Student: The target is a DUF4440 domain-containing protein from Methylophilaceae: MDIKSIIELANLAWNKALNSGNIKALAVLYTENATLSPGNGATLAGRKEIEALFNGFVANGVHNHTLEIVECGGSDKVIYQVSKWHANGAESSSFGGITMSVLEQSSDGQWHTNSHVWNMKA

The starting binder is a nanobody: EVQLVESGGGLVQPGGSLTLSCAASGFTPGIIYMAWYRQAPGKKRELVAGINYFFFTKYADSVKGRFTISRDNAKNSVYLQMNSLRAEDTAVYYCAARVVSSGSASDVTEYWGQGTLVTVSS

This is the structural model for those sequences.
Amino acid sequence: MDIKSIIELANLAWNKALNSGNIKALAVLYTENATLSPGNGATLAGRKEIEALFNGFVANGVHNHTLEIVECGGSDKVIYQVSKWHANGAESSSFGGITMSVLEQSSDGQWHTNSHVWNMKA
Amino acid sequence: EVQLVESGGGLVQPGGSLTLSCAASGFTPGIIYMAWYRQAPGKKRELVAGINYFFFTKYADSVKGRFTISRDNAKNSVYLQMNSLRAEDTAVYYCAARVVSSGSASDVTEYWGQGTLVTVSS
């Protein structure tokens, strides 16, 4: 399976988990010690902090999240994407920006996000 | 497990200005909403201003145009700029935060600071 196809499947799982509010399922898409920066100067580490952030987004009405791959690449063990993201929030609000994630393959062949950063434009 | 510390209260003359600050510590990735409440002697505690993670704000009618709430997500802090102060603004001002757990977006806990006194008097 090529890199773009791997990332497309990962994005499908990620969008499904967020958009259904299944944040436990979302968190297992990350490595145990993943780092995440939501573009506001904070850096989160580990699944517990990642779950709290995304539970907060769901509680604030975030929905209809989408990803459009701009660029991707990598190697057999480590791949990355640069993608446009978009979501709606409460009261017809709309958010979007650029996200970058780095995925690594575990020994069982599954891909997990190890590093994730995005910005946000209104 | 979230702690809130208010600062910036004091004595000010009518027509003056004051800035309140509230810093959150502990498990801050779950904070979805921060707000200022106030309680004057013999009165119910009332909302003054609130702000969510995405900077949507609410204000009590009595403070609109005079008070501005702002939030720094990287510092986990919320600020209340109070301008054109009046005697009826005299109260203890409390910072509050609503926090989701890592387990569910609907599992919301409310945390309170100890309050800071604002006195508007000649």

How does it sit on the target?

Tutor: It has no reliable placement, so its contacts are unknown. Every structure and outcome here is computed, with nothing measured experimentally. Numbering runs sequentially along each chain, not by an antibody scheme.

Student: What does the first round, Ala105Tyr in the binder's CDR3 loop, do?

Tutor: It scores below the start. Neither version settles convincingly on the target, so contacts cannot say why.

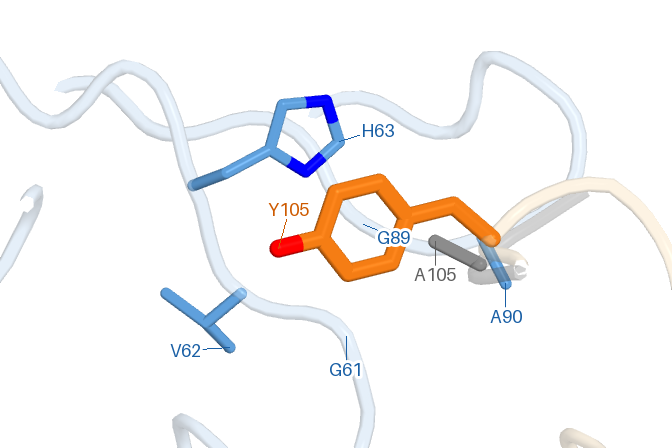
Ala105Tyr near target Val62 and His63, with the old side chain gray, the new one orange and target residues blue. The close-ups each come from a single predicted structure, whose polar contacts are dashed; the text counts only contacts that most of the models share.

Student: And Pro29Met, in CDR1?

Tutor: Predicted binding is weaker than for the start. Methionine frees a backbone that proline restrains, but the placement stays too uncertain to support an explanation.

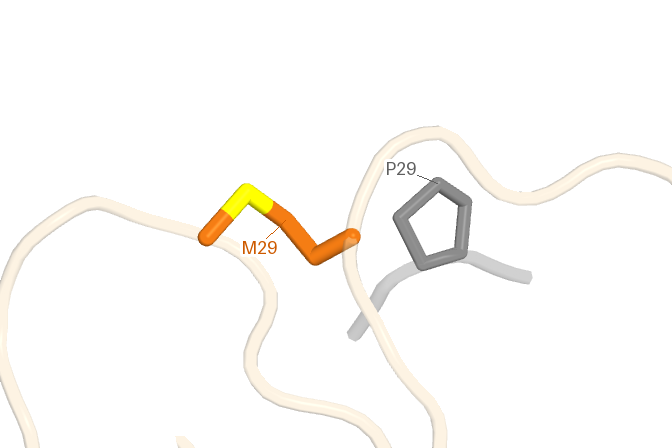
Pro29Met, with no target residue near enough to draw.

Student: What about Phe27Met in the same loop?

Tutor: Trading the aromatic ring for a flexible chain is disfavored by the calculation, again with no dependable contacts to interpret.

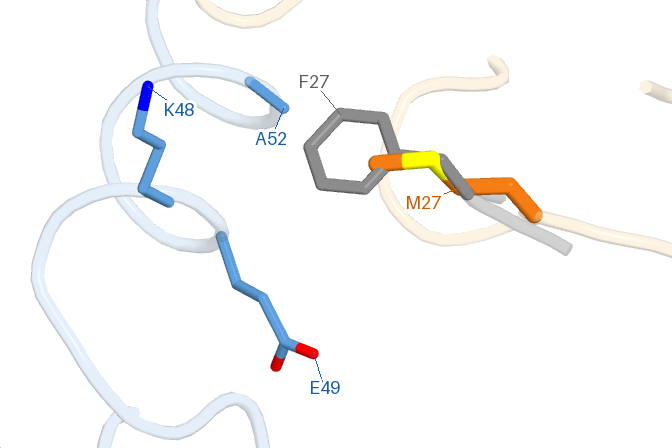
Phe27Met with target Lys48, Glu49 and Ala52.

Student: How does a small replacement for the proline, Pro29Ala, fare?

Tutor: It scores below the start, and the binder's position remains unresolved.

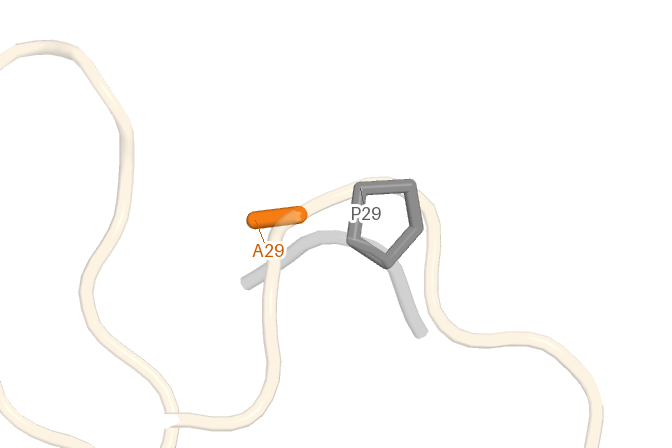
Pro29Ala, with no target residue within drawing range.

Student: Moving to CDR2, what about Phe54Val?

Tutor: It is predicted to weaken binding. There is still no trustworthy pose, though valine's smaller hydrophobic surface may be the cost.

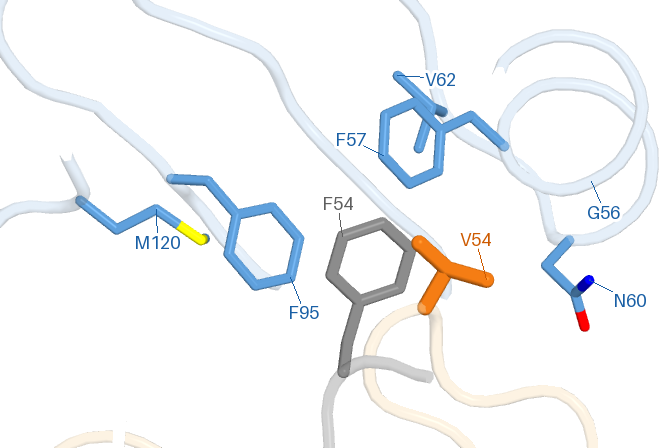
Phe54Val with target Phe57, Val62 and Phe95.

Student: And Phe54Leu?

Tutor: This too is disfavored, with the placement uncertain. Perhaps even a longer aliphatic chain cannot stand in for the ring. The start remains the working design.

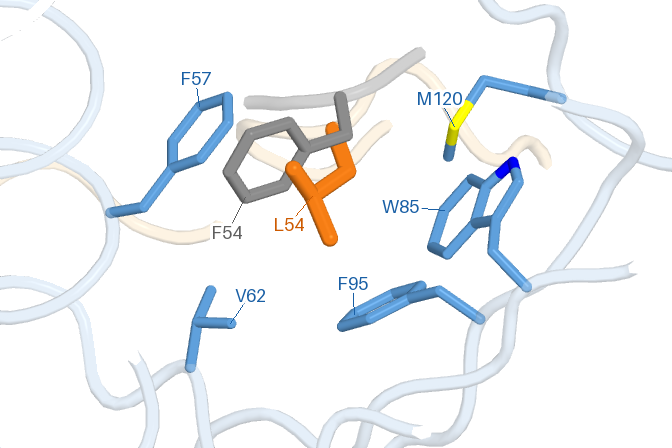
Phe54Leu with target Phe57, Trp85 and Phe95.

Student: What happens with Gly103Asp in CDR3?

Tutor: The glycine has no assignable contacts. The mutation is predicted to strengthen binding and enters the working design. The binder now takes a credible pose, with Asp103 forming a salt bridge to Lys24 on a target helix. The charge could contribute, but so could replacing a flexible glycine with a residue that steadies the loop.

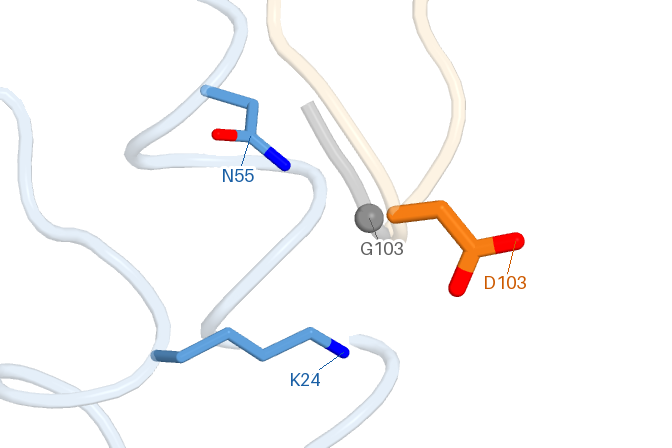
Gly103Asp with target Lys24 and Asn55.

Student: On that background, what does Phe54Gln do?

Tutor: Binder Phe54 nestles among target Phe57, Asn60, Val62, Phe95 and Met120. With glutamine, predicted binding is far weaker, and the pose becomes unreliable. This mostly hydrophobic patch probably suits a broad aromatic ring much better than a polar amide.

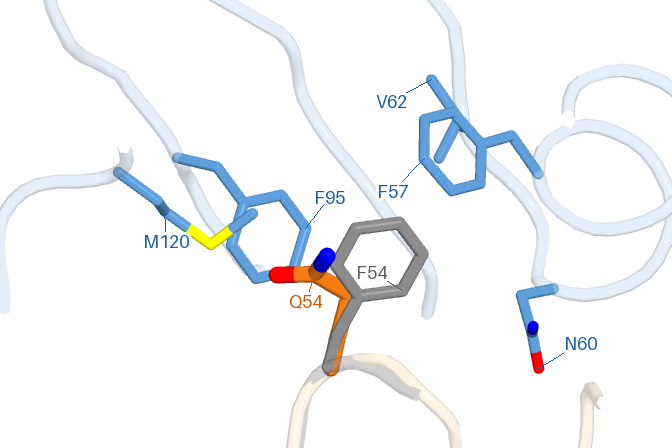
Phe54Gln with target Phe57, Phe95 and Met120.

Student: What about Ser104Gln in CDR3?

Tutor: The serine only grazes target Asn55. The variant scores far below the working design and has no settled placement. So slight a contact does not explain the drop; the loop may need a small residue here to hold its shape.

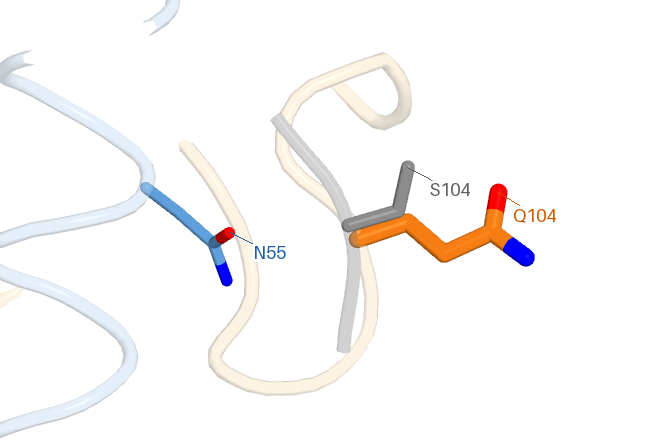
Ser104Gln with target Asn55.

Student: And Ser102Glu, nearby?

Tutor: Binder Ser102 rests against target Lys48 and has a backbone hydrogen bond with target Asn55. The mutation is predicted to be very damaging, leaving no dependable pose. Although glutamate might seem a good partner for lysine, its longer side chain may not fit so close to the helix.

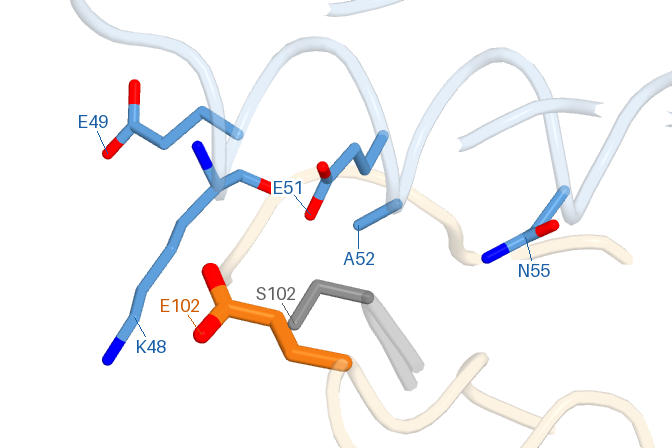
Ser102Glu with target Lys48, Glu51 and Asn55.

Student: Back in CDR2, how does Phe54Asp compare?

Tutor: It removes the ring lying against target Phe57, Phe95 and their neighbors. The calculation strongly disfavors it and can no longer place the binder securely. Burying a charge in that greasy patch is likely costly, on top of the lost packing.

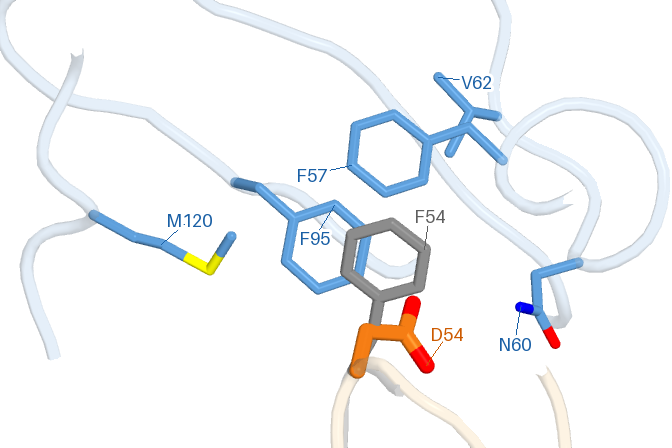
Phe54Asp with target Phe57, Val62 and Phe95.

Student: What about Phe56Arg, in the same loop?

Tutor: Binder Phe56 lies against target strand residues Ser93 and Phe95. Predicted binding is stronger with arginine, which joins Asp103 in the working design. Arg56 keeps the Ser93 contact, gives up Phe95 and forms a salt bridge with target Glu91. This spot is plausibly exposed enough for a charge pair to outweigh aromatic packing.

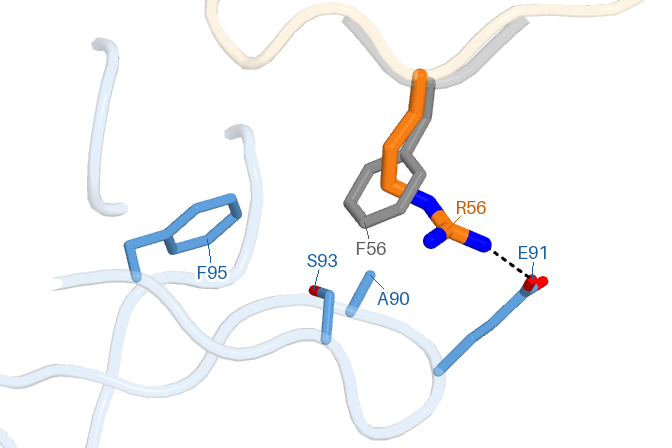
Phe56Arg with target Glu91, Ser93 and Phe95.

Student: What does Ser102Lys do in CDR3?

Tutor: The serine still touches target Lys48 and keeps its backbone hydrogen bond with Asn55. Lysine scores far below the working design, and the pose is lost. Since long side chains of either charge fare badly, size is the likelier shared problem.

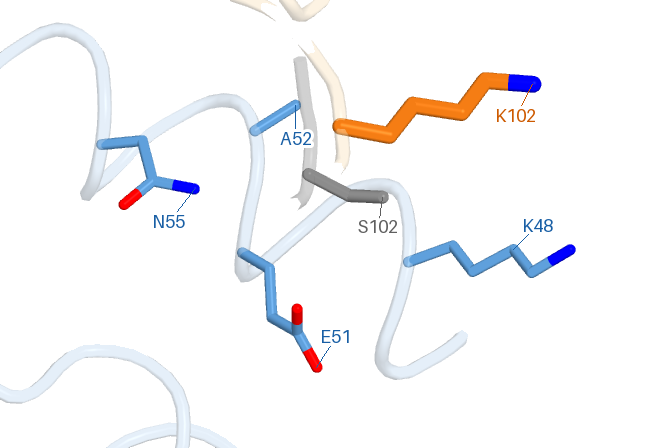
Ser102Lys with target Lys48, Glu51 and Asn55.

Student: How does Pro29Ala fare in the present working design?

Tutor: Binder Pro29 now sits against target Leu44 and Glu49. The mutation is favored by the calculation and is carried forward. Alanine keeps both contacts, while binder Phe27 gains one with target Glu49, perhaps because CDR1 can relax toward the helix. The same mutation is disfavored in the starting design, so its value appears to depend on the rest of the interface.

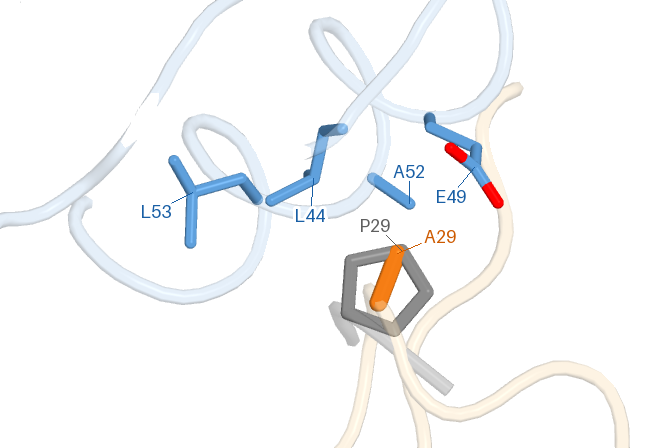
Pro29Ala with target Leu44, Glu49 and Ala52.

Student: And Ser101Ile, in CDR3?

Tutor: Binder Ser101 has a backbone hydrogen bond with target Asn55. Isoleucine is predicted to weaken binding greatly, and no reliable placement survives. A bulky, branched side chain may distort the loop, which could break even a bond made through the backbone.

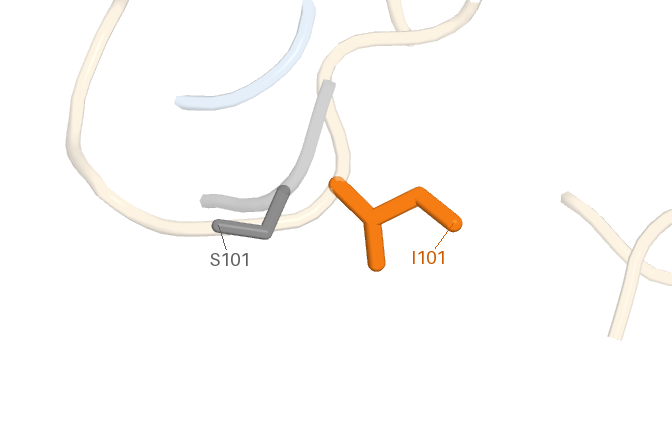
Ser101Ile, with no target residue close enough to show.

Student: What about Asp103Asn?

Tutor: The aspartate holds the salt bridge to target Lys24. Asparagine is predicted to be tolerated, scoring about the same, and the working design keeps Asp103. Asn103 only brushes target Lys24 and Asn55. That suggests the salt bridge is dispensable, and the earlier gain may owe more to replacing glycine with a small polar residue.

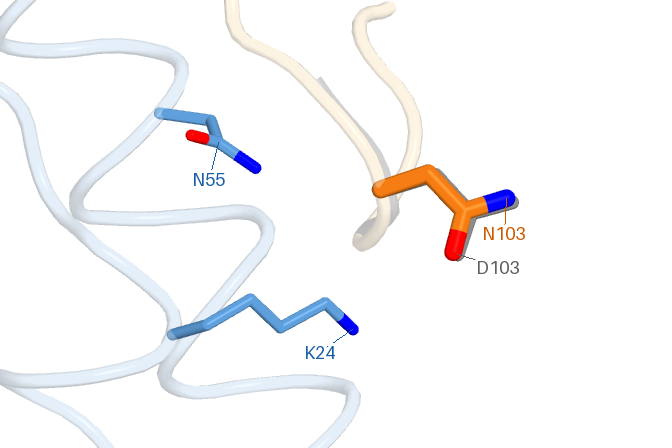
Asp103Asn with target Lys24 and Asn55.

Student: How does Ala105Tyr do on this background?

Tutor: Binder Ala105 fits against target Asn55, Val58 and Ala59, with a backbone hydrogen bond to Asn55. Predicted binding is far weaker with tyrosine, and the placement becomes uncertain. The ring probably cannot fit where a methyl group meets the helix, consistent with its result in the first round.

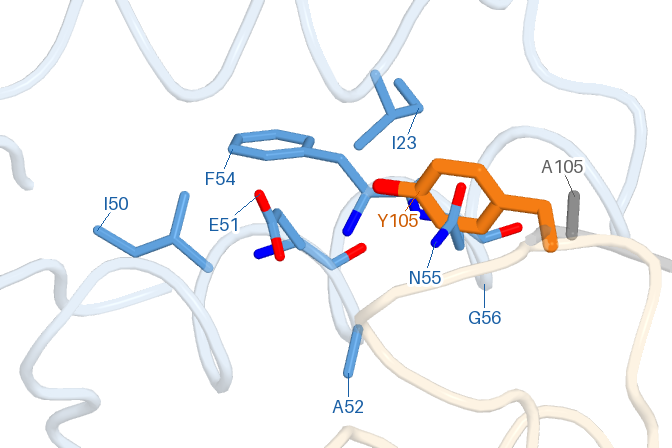
Ala105Tyr with target Glu51, Ala52 and Asn55.

Student: Which design ranks highest overall?

Tutor: The one carrying Pro29Ala/Phe56Arg/Gly103Asp, which scores far above the start, although its predicted interface is only moderately confident. Its sequence is: EVQLVESGGGLVQPGGSLTLSCAASGFTAGIIYMAWYRQAPGKKRELVAGINYFFRTKYADSVKGRFTISRDNAKNSVYLQMNSLRAEDTAVYYCAARVVSSDSASDVTEYWGQGTLVTVSS

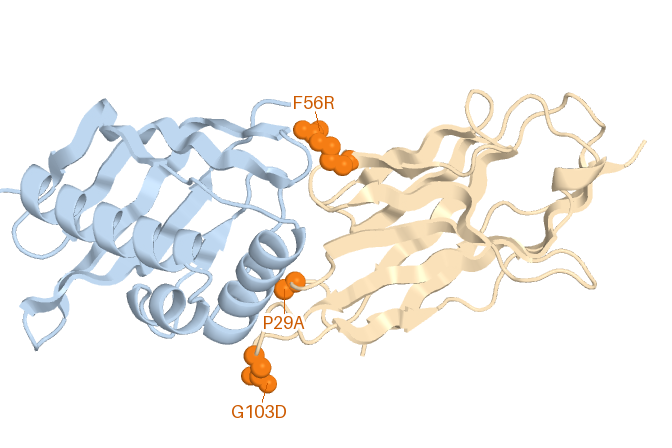
The final complex, with the target pale blue, the binder pale orange and side chains that differ from the start as orange spheres.

Student: So what does this target want from a binder?

Tutor: The predictions favor two main anchors. One is aromatic packing from CDR2: binder Phe54 covers the target patch around Phe57, Val62, Phe95 and Met120, while binder Tyr53, never varied here, meets target Leu53 and Phe57. The other is CDR3 lying close along the target helix, where binder Ser101, Ser102 and Ala105 all make backbone hydrogen bonds with target Asn55.

Around these, the calculation prefers aspartate or asparagine to glycine at binder position 103, and arginine at 56, within reach of target Glu91. With Asp103 and Arg56 present, it also favors alanine at 29, beside target Leu44 and Glu49. It argues against aliphatic, polar or acidic replacements for binder Phe54, and against larger side chains at 101, 102, 104 and 105, even where a nearby target charge looks inviting.